# Mutating a nanobody against a MarR-type protein

A tyrosine stood out in the helical site on the target, an HTH MarR-type domain-containing protein from Streptococcus: all three binding loops (CDRs) of the starting nanobody touched it. The structures and binding effects described here were computed, and none was measured.

Target sequence: MSQVIGDLRELIHQIEQISDEIAKKYDVEHLAGPQGYVLVFLAKHQNQEIFVKDIEKQLRISKSVASHLVKRMVKNGFINVMPSQVDKRYKQVVLAQVGRDKLPLLRECRKDIEHYFLKEITKEELLTAKKVIEQLKQNMLTYKGDNDA

Starting nanobody: QVQLQESGGGLVQPGGSLRLSCAASGFTVSSYPMSWVRQAPEKGLEWVSTIFGPSGSTYYKDSVKGRFTVSRDNAKNTLYLQMNSLKPEDAAQYYCARGALYKSSKGKPEKVLRGQGTQVTVSS

Here is the predicted structure of the unmutated complex.
Amino acid sequence: MSQVIGDLRELIHQIEQISDEIAKKYDVEHLAGPQGYVLVFLAKHQNQEIFVKDIEKQLRISKSVASHLVKRMVKNGFINVMPSQVDKRYKQVVLAQVGRDKLPLLRECRKDIEHYFLKEITKEELLTAKKVIEQLKQNMLTYKGDNDA
Amino acid sequence: QVQLQESGGGLVQPGGSLRLSCAASGFTVSSYPMSWVRQAPEKGLEWVSTIFGPSGSTYYKDSVKGRFTVSRDNAKNTLYLQMNSLKPEDAAQYYCARGALYKSSKGKPEKVLRGQGTQVTVSS
């Protein structure tokens, strides 16, 4: 049991490390993680205003984490924050041109990361691993804190 | 040691064709984004085409789309640029480069590994 959790932690750390290295090859530094997820989310929803609250929901993160993430993305030039066209008391998040130009590179980067991580893995093995991961996620979602049951 | 060497340039009439080659050593071309860029007199480096690593996806500058084809031979560790229907405005020194230079050369200093280049001249 403890070896499995330790192995998962090590794997996640290695995935993050290697994903960052690969991202440099594609000129998408900073976009291998959450910033990249926001960029793709904005690209898919260009027909509507997107607010920080929408990012909270999409990434399943707190308001504080989402606000920090948006601030970093603005500092990096990937997005802009501007008043809503409907109610100027609210601020929407929009793609900047630098962010738009990164989208094809990010897509190719993610293909490279996935190709590297899944090499020597059959489709059957991958499907089995997906089932196991989904069960683990469900177990974590249903935790009640009952130690003696 | 990482090295790139371009070849295949020359003189061609408008409408003609050339195939450029880029021999790579010291790294595997299929593991990196590889780009063709060009430099005409009095101009900076201009991105032409990129072929991405494992995916093999290709991207082209709008003005060359449909006329140029980037490809690679992984067994020979070599990148190619097939140039058809050449125009006077295509005349330049052509370089292969390691890196995803898709629109990335705008306002940035050139810091990517590239070869010495090969000259393409288009004249009637």

Residues are numbered sequentially along each chain, without an antibody numbering scheme. Each step mutated the baseline, the best design up to that point.

## Step 1: S31W and Y102F

The binder's Ser31 (CDR1) made a backbone hydrogen bond with target Lys25, while its Tyr102 (CDR3) rested on target Pro104 and Leu105. Against the target, the S31W/Y102F variant was predicted to perform worse than the baseline. No reliable binding arrangement emerged, leaving it unclear whether the added bulk or the missing hydroxyl was responsible.

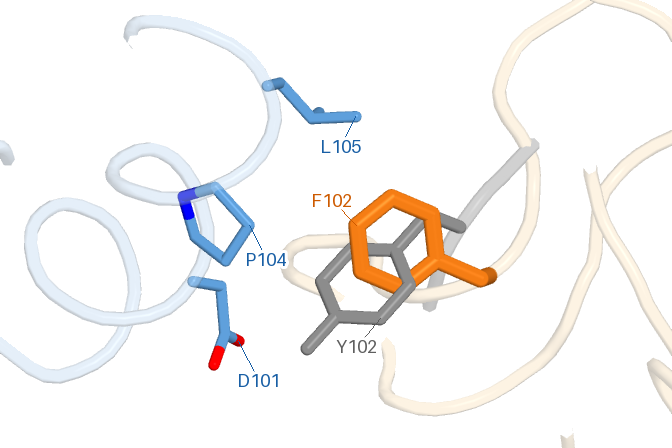
Y102F near target Asp101, Pro104 and Leu105, with the old side chain gray, the new one orange and target residues blue. Only one of the repeated predictions is pictured each time, with dashes for its possible hydrogen bonds; the description keeps to bonds found in a majority of the models.

## Step 2: P33D and F52N

Binder Pro33 lay against target Lys25 and Tyr26, and binder Phe52 (CDR2) against target Tyr26, Leu105 and Glu108. With P33D and F52N, the nanobody ranked far below the baseline in predicted binding. It could not be placed with confidence, plausibly because polar groups had replaced two nonpolar rings around the target's tyrosine.

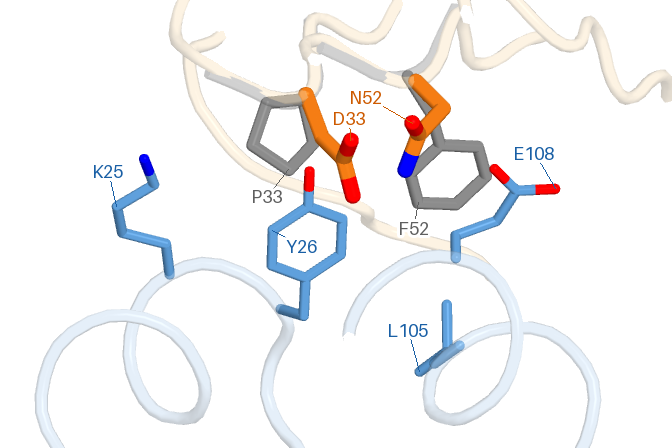
P33D and F52N overlaid on the baseline pose, with target Lys25, Tyr26, Leu105 and Glu108.

## Step 3: P54Y and S55G

In CDR2, Pro54 touched target Asp112 and His115, while Ser55 hydrogen-bonded to target Glu108 and leaned on Lys111. Together, P54Y and S55G were predicted to be neutral for binding, and the baseline stayed.

The binder shifted. Its Tyr54 reached target Ile22, Asp112 and Tyr116, its residues 53 to 55 formed backbone hydrogen bonds with Asp112, and its Gly53 also bonded to target Tyr26. Losing the serine's contacts may have offset these gains.

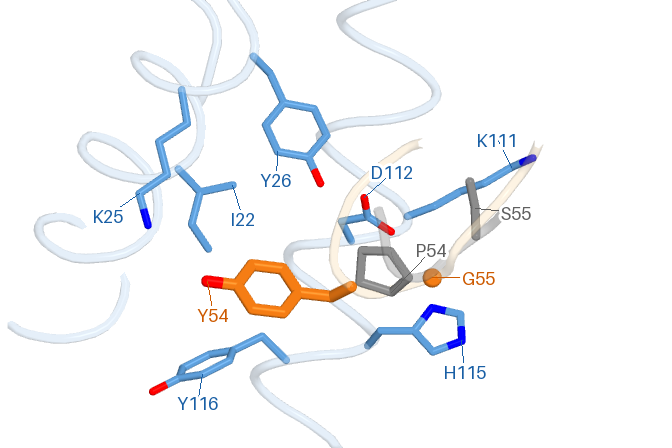
P54Y and S55G among target Ile22, Tyr26, Lys111, Asp112, His115 and Tyr116.

## Step 4: P33Y and S57I

Binder Pro33 contacted target Lys25 and Tyr26, and binder Ser57 hydrogen-bonded to target Glu108. The P33Y/S57I variant performed far worse than the baseline in the predictions. Its placement was uncertain, but tyrosine may have crowded the proline's space, and isoleucine had no hydroxyl to offer the glutamate.

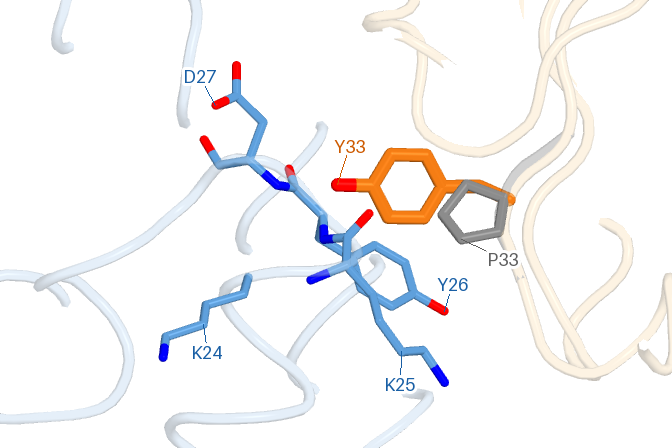
P33Y superimposed on the baseline pose, beside target Lys24, Lys25, Tyr26 and Asp27.

## Step 5: F52R and Y102F

The binder's Phe52 covered target Tyr26, Leu105 and Glu108, and its Tyr102 met target Pro104 and Leu105. With F52R and Y102F, the design was expected to rank far below the baseline as a binder. No dependable complex resulted. Although arginine could in principle have paired with Glu108, it was probably a poor substitute for a ring against tyrosine and leucine. Y102F could also have contributed.

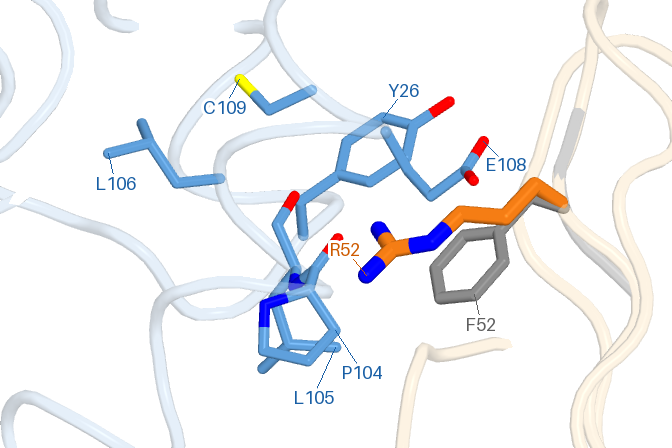
F52R laid onto the baseline pose, near target Tyr26, Leu105 and Glu108.

## Step 6: F52P and A100R

Binder Phe52 and Ala100 (CDR3) both touched target Tyr26. Relative to the baseline, F52P with A100R was predicted to be highly detrimental to binding. The geometry remained unresolved; proline may have removed aromatic packing or distorted CDR2, while arginine may have been too long for the alanine's place.

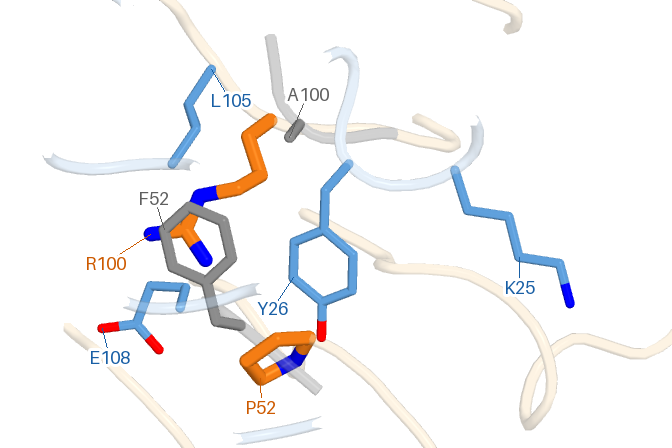
F52P and A100R with target Lys25, Tyr26, Leu105 and Glu108.

## Step 7: S57P and A100L

Binder Ser57 supplied a hydrogen bond to target Glu108, and binder Ala100 sat against target Tyr26. The S57P/A100L variant was computed to perform far worse than the baseline. No trustworthy pose was found. Proline could not donate the serine's hydrogen bond, and leucine may have overfilled the space beside Tyr26.

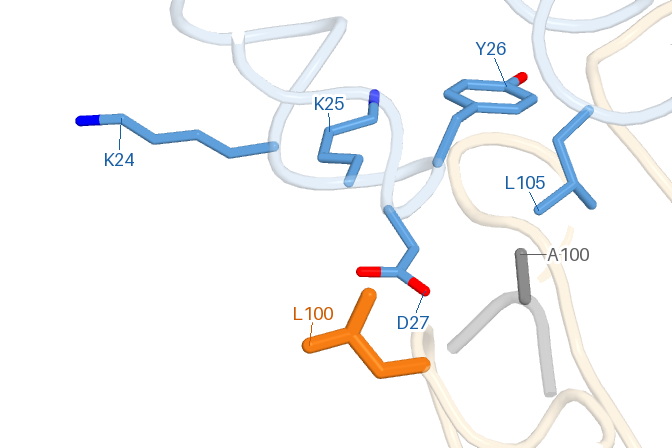
A100L overlaid on the baseline pose, near target Lys25, Tyr26 and Leu105.

## Step 8: A100M and S104A

In CDR3, Ala100 contacted target Tyr26, whereas Ser104 only grazed target Asp27. With A100M and S104A, the nanobody ranked below the baseline in modelled binding. Its position was again uncertain. Arginine, leucine and methionine at binder position 100 had now all accompanied losses, suggesting limited room, although none was tested alone.

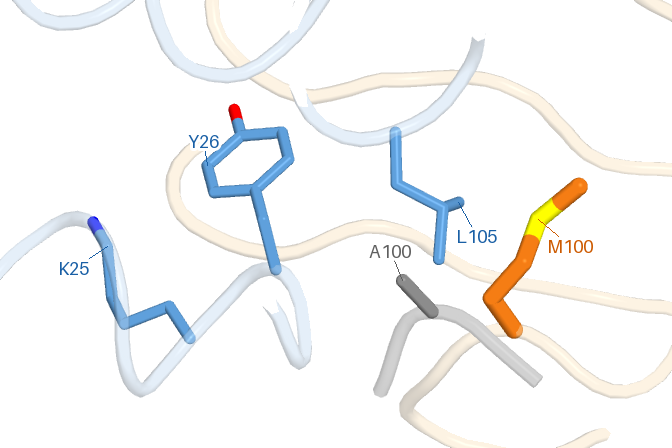
A100M beside target Lys25, Tyr26 and Leu105.

## Step 9: Y32K and G53S

Binder Tyr32 lay along target Lys25, and binder Gly53 brushed target Tyr26. The combination of Y32K and G53S was predicted to be strongly detrimental relative to the baseline. Without a credible pose, the explanations were tentative: the new lysine may have repelled Lys25, or serine may have hindered a close approach that glycine allowed.

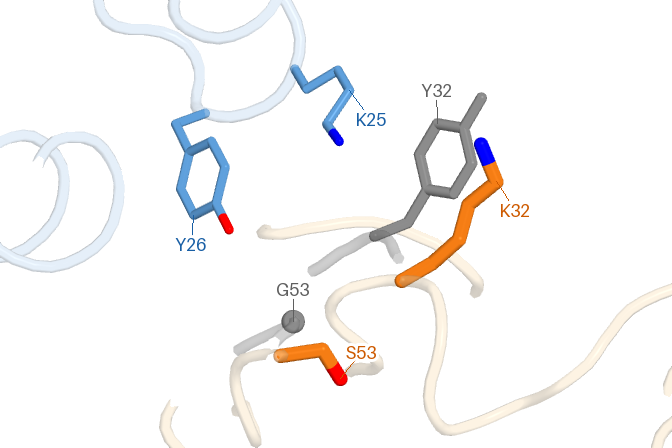
Y32K and G53S with target Lys25 and Tyr26.

## Step 10: Y32W and P54Y

In the baseline, still the starting nanobody, Tyr32 touched target Lys25 and Pro54 touched target Asp112 and His115. Against the target, the Y32W/P54Y variant was predicted to perform better, and it became the baseline.

Binder Trp32 stayed on Lys25, while Tyr54 met target Ile22, Asp112 and Tyr116. In the shifted pose, backbone hydrogen bonds joined binder Gly53 to target Tyr26, and binder Tyr54 and Ser55 to Asp112. The binder's Ser55 and Ser57 lost their bonds to target Glu108, and its Phe52 left target Leu105. Since P54Y had been neutral alongside S55G, either the broader tryptophan ring helped here or S55G had masked a benefit earlier.

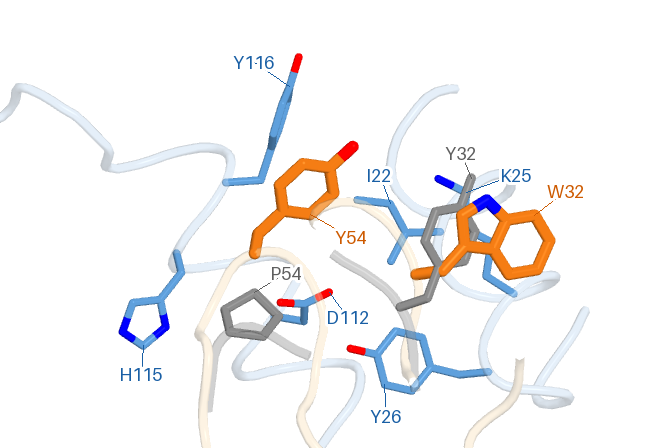
Y32W and P54Y among target Ile22, Lys25, Tyr26, Asp112, His115 and Tyr116.

## Step 11: Y59F and Y102R

Binder Tyr59 lay against target Glu108 and hydrogen-bonded to it, while binder Tyr102 touched target Pro104. With Y59F and Y102R, the design fell below the baseline in predicted binding. Phe59 kept the packing but lacked the hydrogen bond, and Arg102 found no lasting contact. Either loss could have explained the decline.

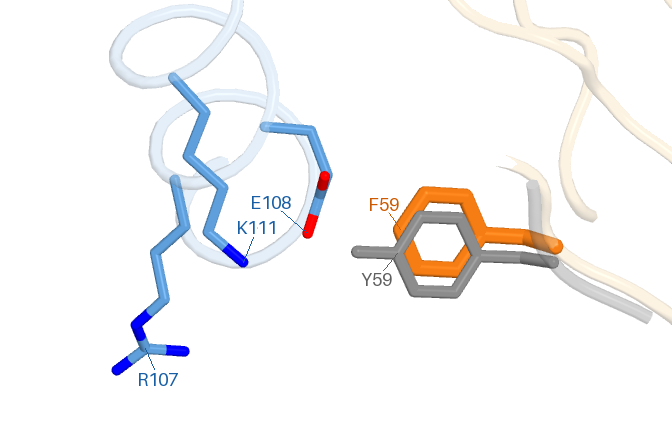
Y59F near target Arg107, Glu108 and Lys111.

## Step 12: W32Y and P33V

In CDR1, Trp32 rested on target Lys25, and Pro33 on target Lys25 and Tyr26. W32Y with P33V was expected to be very detrimental to binding relative to the baseline. The variant had no well-defined pose. Because the starting design had accommodated Tyr32, suspicion fell mainly on the loss of proline, whose ring may have shaped the loop.

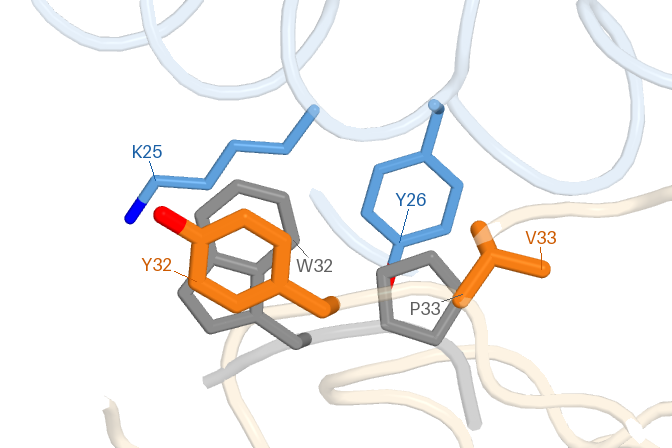
W32Y and P33V beside target Lys25 and Tyr26.

## Step 13: Y54R and Y59W

Binder Tyr54 contacted target Ile22, Asp112 and Tyr116, and binder Tyr59 engaged target Glu108. The Y54R/Y59W variant was predicted to outperform the baseline, and both mutations were carried forward.

The pose moved again. Arg54 formed a salt bridge with target Asp112 and lay against His115 and Tyr116. Trp59 retained a hydrogen bond to target Glu108 while extending to Pro104 and Leu105. Binder Phe52 regained Leu105 and binder Ser57 its bond to Glu108, although binder Ser55 lost contacts with Asp112 and His115. Charge pairing and a larger ring that could still donate a hydrogen bond were both plausible contributors.

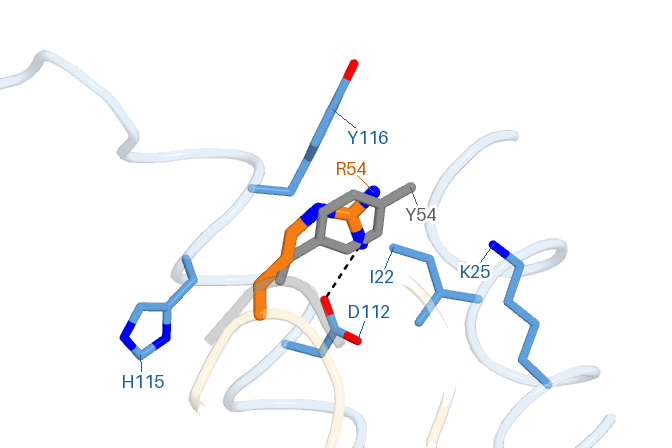
Y54R among target Ile22, Lys25, Asp112, His115 and Tyr116.

## Step 14: F52Y and S105K

Binder Phe52 pressed against target Tyr26, Leu105 and Glu108, whereas binder Ser105 had no consistent partner on the target. With F52Y and S105K, the nanobody ranked below the baseline in computed binding. Its Tyr52 lost Leu105, its Trp59 lost target Pro104 and Leu105, and its Lys105 remained unengaged. The added hydroxyl may have disturbed this nonpolar patch, even though binder Tyr102 regained Pro104.

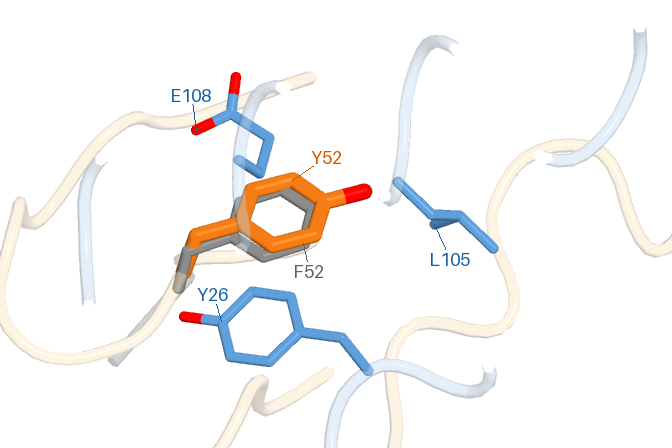
F52Y with target Tyr26, Leu105 and Glu108.

## Step 15: P33F and W59Y

Binder Pro33 adjoined target Lys25 and Tyr26, and binder Trp59 spanned target Pro104, Leu105 and Glu108. Relative to the baseline, P33F with W59Y was predicted to be severely detrimental. No convincing complex emerged. Tyr59 had been tolerated earlier, so replacing the compact proline seemed the likelier main cause.

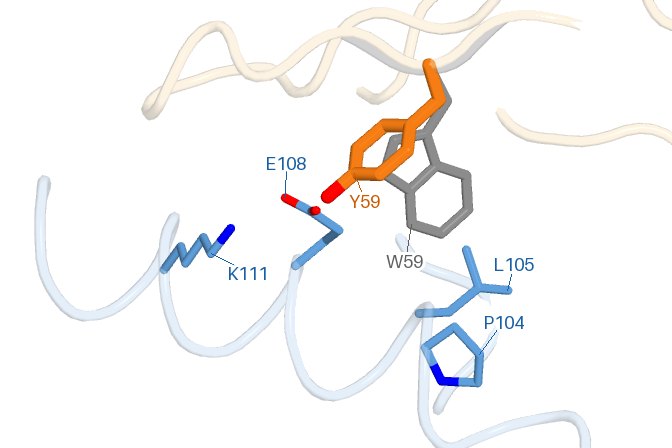
W59Y superimposed on the baseline pose, with target Pro104, Leu105, Glu108 and Lys111.

## Step 16: W32Y and S57K

Binder Trp32 touched target Lys25, and binder Ser57 hydrogen-bonded to target Glu108. Against the target, the W32Y/S57K variant was predicted to perform far worse than the baseline. Tyr32 still met Lys25, but Lys57 lay against Glu108 without forming a salt bridge. Binder Trp59 lost its hydrogen bond to Glu108, and binder Arg54 lost target Tyr116. Despite its complementary charge, the long lysine may have disrupted its neighbours; the smaller ring at position 32 may have added to the cost.

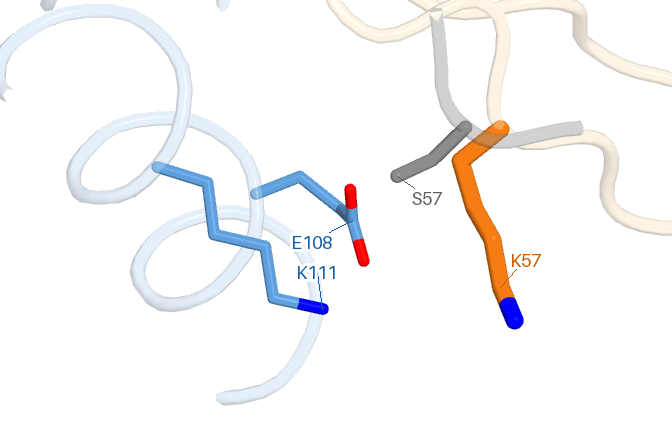
S57K beside target Glu108 and Lys111.

## The resulting design: Y32W, P54R and Y59W

The best design came from step 13. It ranked far above the starting nanobody in predicted binding, and its interface was modelled with moderate confidence.

Final nanobody: QVQLQESGGGLVQPGGSLRLSCAASGFTVSSWPMSWVRQAPEKGLEWVSTIFGRSGSTWYKDSVKGRFTVSRDNAKNTLYLQMNSLKPEDAAQYYCARGALYKSSKGKPEKVLRGQGTQVTVSS

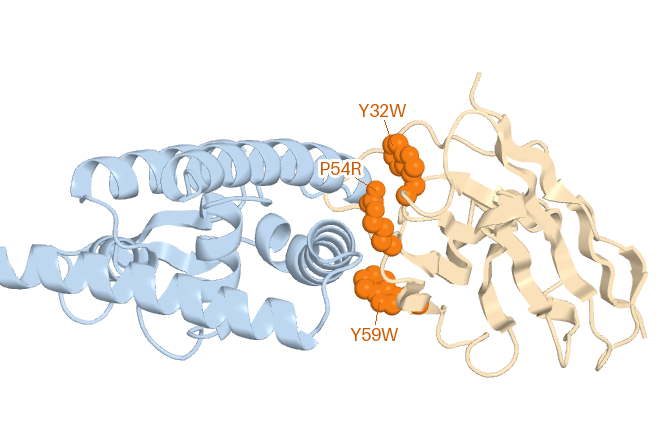
The whole final complex, with the target pale blue, the binder pale orange and the side chains changed by Y32W, P54R and Y59W as orange spheres.

## What the predictions favored

Because mutations came in pairs, the preferences at individual positions remained inferences. CDR1 and CDR2 carried the final interface. Around target Lys25 and Tyr26, the predictions favored a binder with a broad aromatic ring at position 32, proline at 33 and glycine at 53, together with phenylalanine at 52 to bridge target Tyr26 and Leu105.

Along the target's acidic helix, they favored arginine at binder position 54 to pair with Asp112, a small hydrogen-bond donor at 57 for Glu108, and tryptophan at 59 to bond with Glu108 while covering target Pro104 and Leu105.

They disfavored variants that replaced binder Pro33, put polar residues or proline at 52, enlarged Ala100, or removed the hydrogen-bonding group at 57 or 59. Opposite charge alone appeared insufficient: the modelled site favored side chains that also fitted the available space and preserved the contacts around them.